Q: The target is a bacterial GIY-YIG domain-containing protein, with this sequence: MDLWHVYILKCCDGTLYTGIAKDVVARVKKHNSGQGAKYTRGRLPVELLYTESVGPHGDALRREMEIKRMSAGKKRKLVYSG

The starting binder is a nanobody, numbered sequentially along its chain: EVQLQESGGGLVQAGGSLRLSCAASGRTFSIYDVGWFRQAPGKEREFVAEIISSGGSTYYADSVKGRFTISRDNAKNTVYLQMNSLKPEDTAVYYCAAKNPSEVNKTYWGQGTQVTVSS

Structure prediction before any mutation:
């Protein structure tokens, strides 16, 4: 069973980006090389602030959506929970 | 490893002001993102304000915007929370927290300082 993670990045402008990956380190490198999402390409460099192991891909997608719907304050509370 | 100590809490009348301090020791504070959080009895800890190490950007919870100001004095290794126009709903234990981006999932917390706003 593949282990998927949810992660949160701090962009250069201080905004937060949420994503999922099996290999978070590799995904962050892809972001910083300019080969990631459109949002992060305009806001490099990005820094990894938070990771959370989830498990199956479907569960990680659901967790990602849950985090994306959080208020800015709730998301920052989550980042500081680690 | 950084150690944090909050101070400046107390009893204040509604409409009044307090300034909280978060002093750091053990490590240079300037590289940390620093946040203030609060927890009222029977409620979950909630985000109040944050100041980012790079560029000094600040973020506030909607409930405190325009009333609270977070600031940083790197020479004193201290972060401040200026709280104006205080309301009874601001009553809580206030905690500072520091996060070094190079330490994923690692947060340093202070012990908290009580703020009580009387009507």
């Amino acid at each position: 069973m593949d282990l998927w993670h949810v992660y949160i990045l701090k962009c250069c402008d201080g905004t937060l980006y949420t994503g999922i990956a099996k290999d978070v380190v590799a995904r962050v490198k892809k972001h910083n090389s300019g080969q990631g999402a459109k949002y992060t390409r305009g806001r490099l460099p990005v820094e990894l602030l938070y990771t959370e192991s989830v498990g199956p891909h479907g569960d990680a997608l659901r967790r990602e959506m849950e985090i994306k719907r959080m208020s800015a304050g709730k998301k920052r509370k989550l980042v500081y929970s680690g | 490893e950084v150690q944090l100590q909050e101070s400046g809490g107390g009893l204040v009348q509604a409409g009044g002001s307090l300034r909280l301090s978060c002093a750091a020791s053990g490590r240079t504070f300037s590289i940390y993102d620093v946040g203030w959080f609060r927890q009222a009895p029977g409620k979950e800890r909630e985000f109040v304000a944050e100041i980012i190490s790079s560029g000094g950007s600040t973020y506030y919870a909607d409930s405190v915007k325009g009333r609270f100001t977070i600031s940083r004095d790197n020479a004193k290794n201290t972060v401040y929370l200026q709280m104006n126009s205080l309301k009874p709903e601001d009553t809580a234990v206030y905690y500072c927290a520091a996060k070094n981006p190079s330490e994923v999932n690692k947060t340093y917390w202070g012990q908290g300082t009580q703020v009580t706003v009387s009507s």

A: Every structure and binding outcome here is computed, and none is measured.

Q: Which way does predicted affinity move with Ser53→Gly + Lys99→Asp + Asn105→Gly in the binder?

A: Sharply downward, with no reliable pose. In the starting design, Ser53 in CDR2 only grazes target Lys10. In CDR3, Lys99 lies against target Leu49, Val79 and Tyr80, while Asn105 hydrogen-bonds to Leu49 and Thr51. Short, charged aspartate probably suits that greasy patch poorly, and glycine has no side chain to bond with.

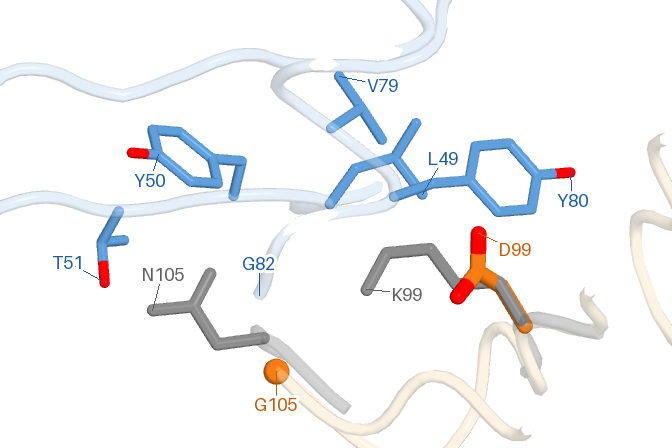
Lys99→Asp + Asn105→Gly on the parent's pose near target Leu49, Thr51 and Tyr80, with old side chains gray, new ones orange and target residues blue. These views use one predicted model apiece and draw its polar contacts as dashes; the discussion ignores those that don't recur across predictions.

Q: Is Gly35→Asp + Asn105→Asp expected to enhance or reduce affinity?

A: To reduce it greatly, and the pose is uncertain. Gly35 in CDR1 sits beside target Tyr80, where a charged side chain may not fit. Aspartate at 105 lacks the amide that can donate a hydrogen bond to the target's backbone.

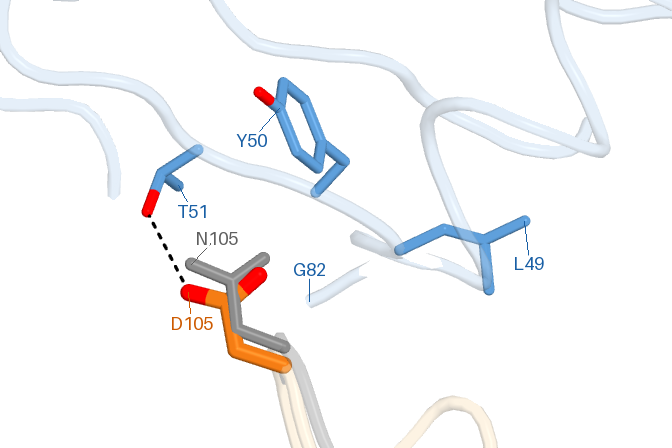
Asn105→Asp near target Leu49, Tyr50 and Thr51.

Q: Is Asn105→Leu + Thr107→Met neutral for predicted binding?

A: No, it's very detrimental, with no dependable placement. Thr107 in CDR3 hydrogen-bonds to the backbone of target Tyr80. Both swaps trade polar groups for hydrophobic ones, plausibly loosening the loop's hold.

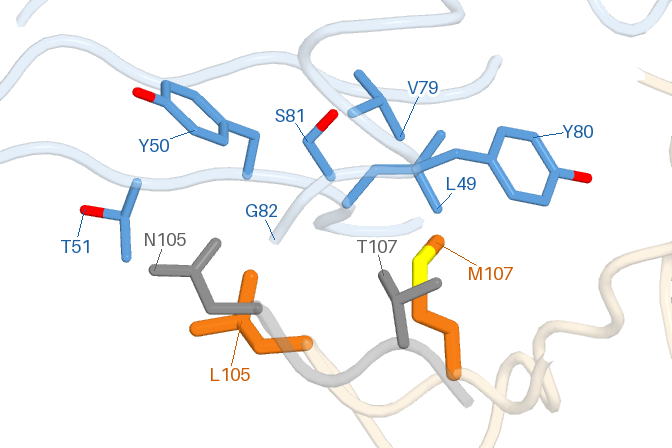
Asn105→Leu + Thr107→Met near target Thr51 and Tyr80.

Q: Where does modelled affinity go with Pro101→Val + Val104→Leu + Asn105→Leu + Thr107→Ser, all in CDR3?

A: Downward. Val101 keeps proline's contact with target Leu49 but loses Glu47. Neither new leucine touches the target steadily, so Val104's contacts with target Leu48 and Tyr50 vanish along with Asn105's bonds. Ser107 still bonds to target Tyr80, suggesting the trouble lies earlier in the loop.

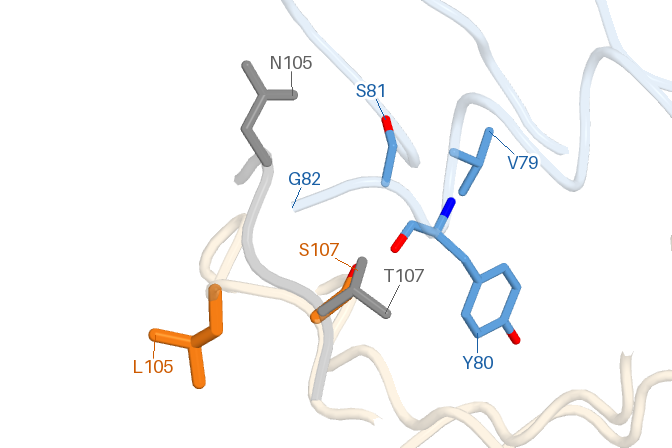
Asn105→Leu + Thr107→Ser near target Val79 to Gly82, with the parent laid onto the new pose.

Q: Should Glu50→Gln + Pro101→Tyr raise or lower computed affinity?

A: It should lower it, and the pose becomes doubtful. Glu50 in CDR2 forms a salt bridge with target Arg76, which neutral glutamine cannot. Tyrosine may also be too bulky where Pro101 meets target Glu47 and Leu49.

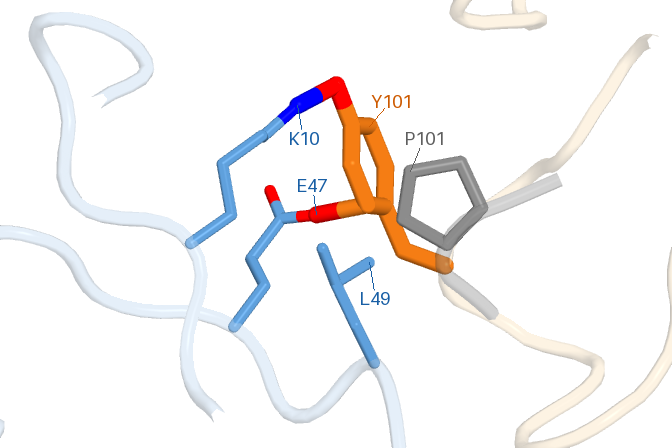
Pro101→Tyr near target Lys10, Glu47 and Leu49.

Q: Is Ser53→Gly + Gly55→Asn + Lys99→Asp + Asn105→Gly a neutral change in the predictions?

A: No, it's strongly detrimental, again without a trustworthy pose. This is the first candidate plus a swap at CDR2's Gly55, which has no steady target contact. Asparagine there doesn't rescue the other swaps.

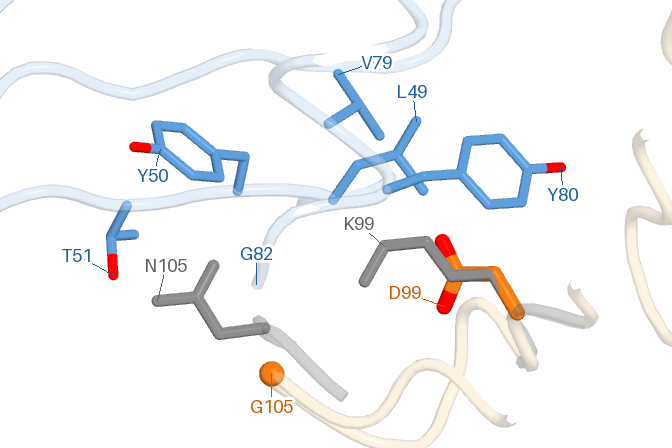
Lys99→Asp + Asn105→Gly on the parent's pose, near target Leu49, Thr51 and Tyr80.

Q: Which direction does predicted affinity take with Lys99→Arg + Val104→Pro + Asn105→Ala + Thr107→Ser?

A: Steeply downward, with the binder's placement unresolved. Alanine can't make Asn105's side-chain bonds, and proline may distort CDR3 where it follows the target's Leu48 to Thr51 strand. Every candidate replacing Asn105 so far loses ground, though always alongside other swaps.

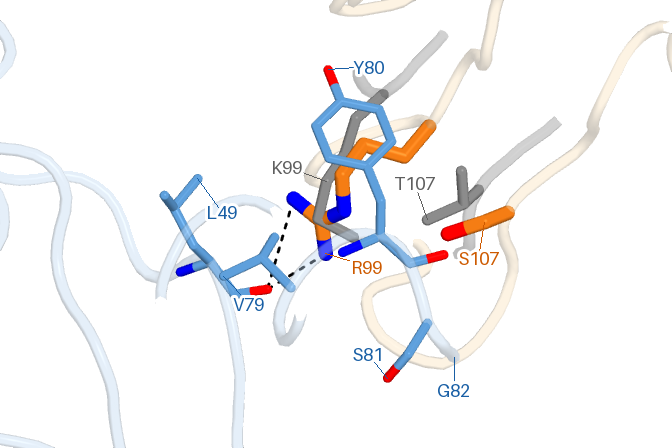
Lys99→Arg + Thr107→Ser near target Leu49, Val79 and Tyr80.

Q: Is Ile52→Leu + Gly55→Asn expected to be enhancing or reducing?

A: Neither. In CDR2, Leu52 rests on target Gly14 where isoleucine meets Lys10, and Asn55 only brushes target Cys12 and Asp13. It looks like an even trade, and the starting design remains the parent.

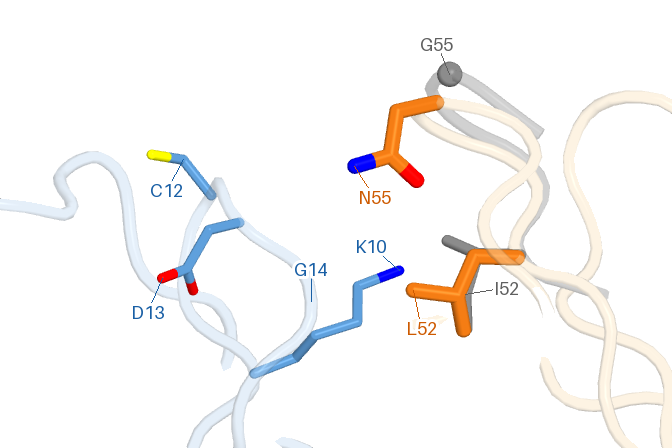
Ile52→Leu + Gly55→Asn near target Lys10, Cys12, Asp13 and Gly14.

Q: Does Ser54→Arg + Gly55→Asn + Lys99→Val leave modelled binding unchanged?

A: No, it's beneficial, and this candidate becomes the parent. Ser54 in CDR2 only skims target Lys10, but arginine reaches target Cys12 and Pro45 and forms a salt bridge with Glu47. Asn55 hydrogen-bonds to the Cys12 backbone. Val99 gives up target Val79 but offers Leu49 and Tyr80 an uncharged, hydrophobic partner. Binder Glu50 also gains a salt bridge with target Lys10. Any of these could contribute.

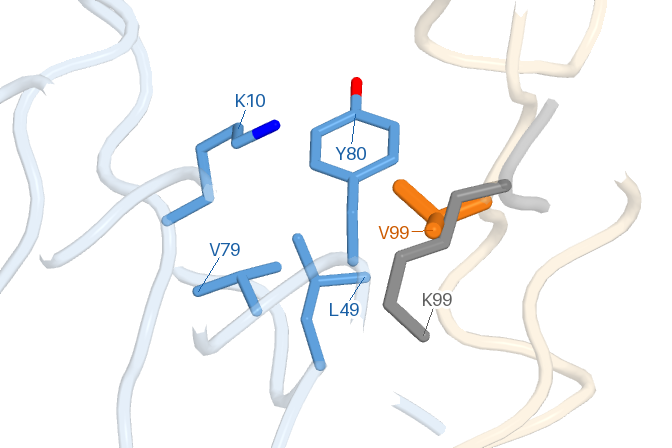
Lys99→Val near target Lys10, Leu49, Val79 and Tyr80.

Q: How does computed affinity move with Ile52→Leu + Ser57→Arg?

A: It stays about level, so the parent stands. Arg57 in CDR2 bonds to the backbone of target Asp13, which serine only grazes. Perhaps offsetting that, Leu52 keeps target Lys10 but loses Gly14, and binder Arg54 leaves target Cys12.

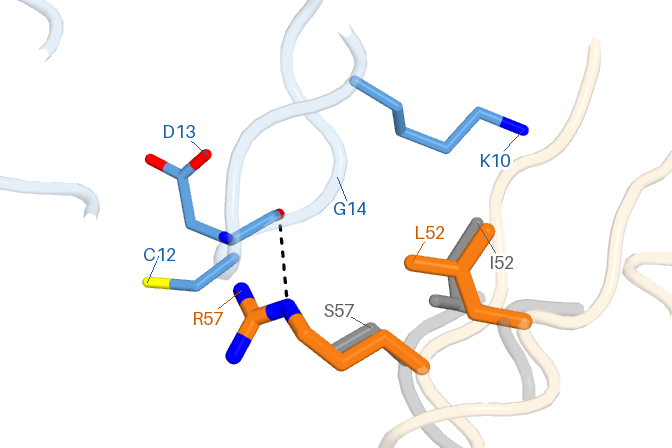
Ile52→Leu + Ser57→Arg near target Lys10, Asp13 and Gly14.

Q: Is Tyr59→Ser + Thr107→Gln predicted to strengthen or weaken binding?

A: To weaken it. Tyr59 in CDR2 bonds to the backbone of target Asp13 and covers Gly14 and Arg76, whereas little serine hardly reaches Arg76. The longer Gln107 shifts its backbone partner from target Tyr80 to Val79. Binder Trp109 gains a bond to Tyr80's backbone, apparently not enough to compensate.

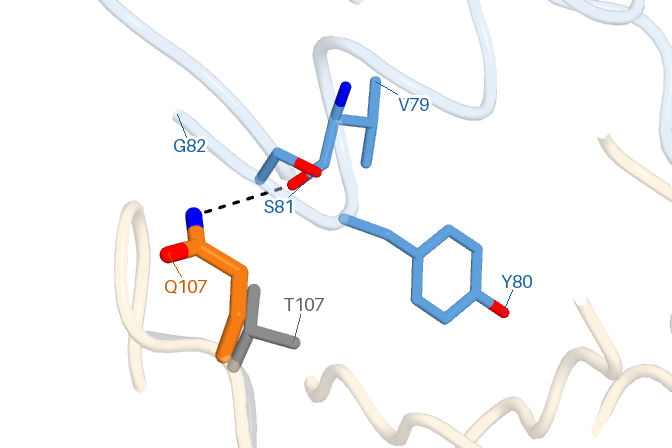
Thr107→Gln near target Val79 and Tyr80.

Q: Is Ile52→Phe + Ser57→Arg + Ala98→Leu neutral for expected binding?

A: Yes, roughly, and it isn't kept. Phe52 covers target Lys10 and Gly14 as isoleucine does, and Leu98 in CDR3, like alanine, scarcely meets target Tyr80. Arg57 leans on target Asp13, while binder Arg54 again loses target Cys12.

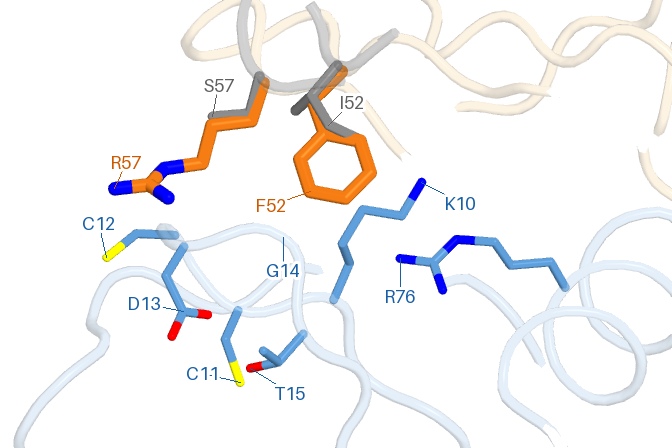
Ile52→Phe + Ser57→Arg near target Lys10, Asp13 and Gly14.

Q: Which way does predicted affinity go with Val99→Ile + Thr107→Val?

A: Downward. Ile99 keeps target Tyr80 but exchanges Leu49 for Val79. Valine has threonine's shape without its hydroxyl, so Val107 still touches Tyr80 but loses the bond to its backbone. That is a likely cost, though neither swap is isolated.

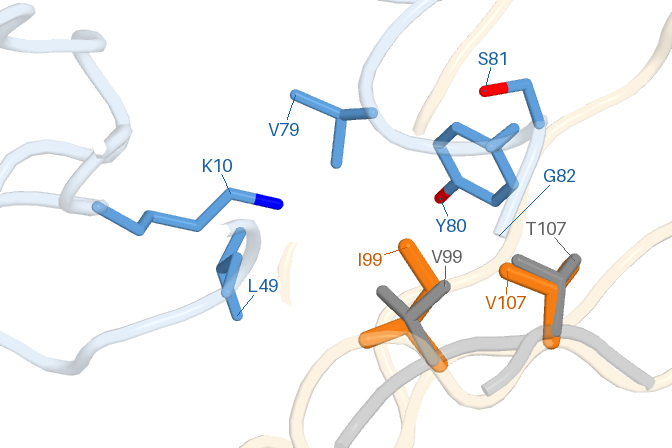
Val99→Ile + Thr107→Val near target Leu49, Val79 and Tyr80.

Q: Is Ile52→Leu + Tyr59→Pro + Asn100→Thr + Thr107→Ser expected to enhance or reduce affinity?

A: To enhance it, making this the parent. Ser107 bonds to the backbones of target Tyr80 and Gly82, and binder Trp109 adds a bond to Tyr80. Pro59 loses tyrosine's bond to target Asp13 but, unlike serine, stays against Gly14 and Arg76. Leu52 keeps isoleucine's contacts, Thr100 in CDR3 remains marginal beside target Leu49, and binder Arg54 loses target Cys12. The added bonds may help, but the swaps share the credit.

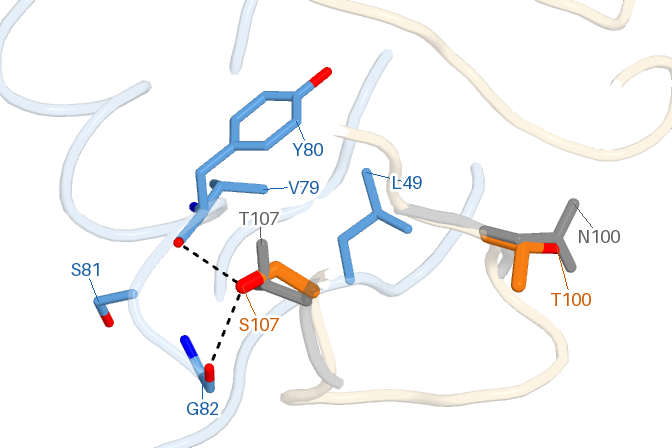
Asn100→Thr + Thr107→Ser near target Leu49, Tyr80 and Gly82.

Q: Is Asp33→Asn + Glu50→Phe neutral as far as modelled binding goes?

A: No, it's severely detrimental, leaving no credible pose. Asp33 in CDR1 and Glu50 both form salt bridges with target Lys10, and Glu50 also holds target Arg76 and Tyr80. Losing both charges probably outweighs any relief from Asp33's closeness to the like-charged target Glu47.

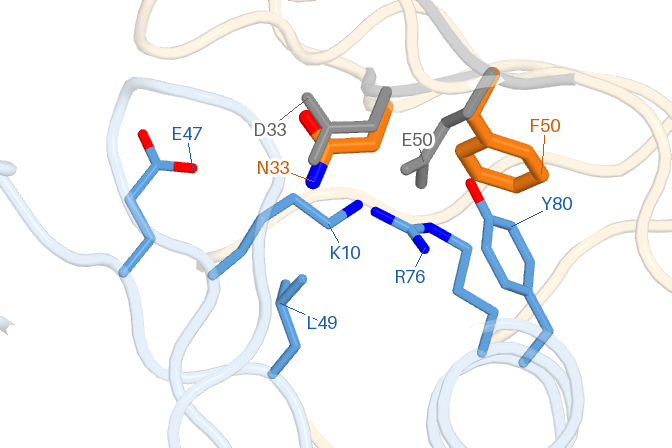
Asp33→Asn + Glu50→Phe on the parent's pose, near target Lys10, Glu47, Arg76 and Tyr80.

Q: In which direction does computed affinity move with Ser57→Arg + Ser102→Arg?

A: Upward, and both swaps are kept. Arg57, like serine, only brushes target Cys12 and Asp13, and position 102 in CDR3 has no steady contact before or after. The contacts don't explain this gain.

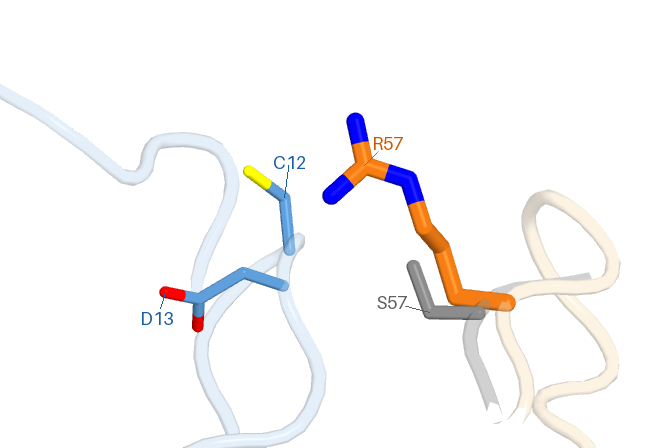
Ser57→Arg near target Cys12 and Asp13.

Q: Which design is best overall?

A: That last candidate, which has a confidently modelled interface and is predicted to bind far better than the start. It carries Ile52→Leu + Ser54→Arg + Gly55→Asn + Ser57→Arg + Tyr59→Pro + Lys99→Val + Asn100→Thr + Ser102→Arg + Thr107→Ser.

Its sequence is: EVQLQESGGGLVQAGGSLRLSCAASGRTFSIYDVGWFRQAPGKEREFVAEILSRNGRTPYADSVKGRFTISRDNAKNTVYLQMNSLKPEDTAVYYCAAVTPREVNKSYWGQGTQVTVSS

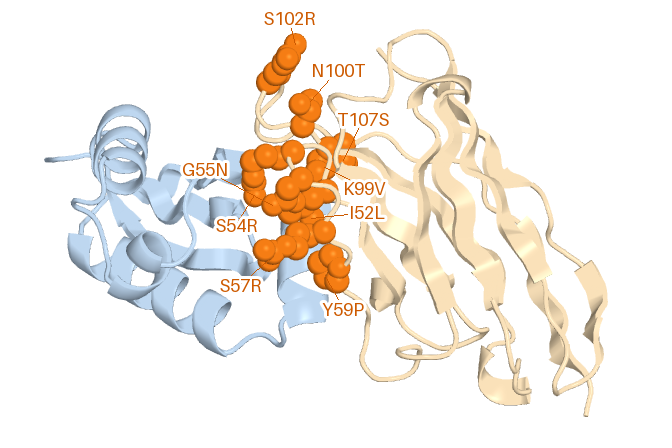
The final complex, with the target pale blue, the binder pale orange and side chains that differ from the start as orange spheres.

Q: What does this target want from a binder?

A: The predictions favor surrounding target Tyr80 with binder Phe37, Ala97, a compact hydrophobic residue such as valine at 99, and Trp109, plus a small hydroxyl side chain at 107 to reach the target's backbone. Along the target's Glu47 to Thr51 strand, they favor keeping Pro101, Val104 and the hydrogen-bonding Asn105.

They also favor complementary charges: binder Asp33 and Glu50 for target Lys10 and Arg76, and Arg54 for target Glu47, with Asn55 bonding nearby. Framework Glu44 pairs with target Lys77 and Phe47 covers target Arg76, though neither is varied. Binder position 52 tolerates several hydrophobic residues, and 59 seems to need continued contact with target Arg76.

Since swaps always come in groups, the cautions are inferences: avoid replacing Asn105, neutralizing Glu50, putting aspartate at 35 or 99, or removing the hydroxyl at 107.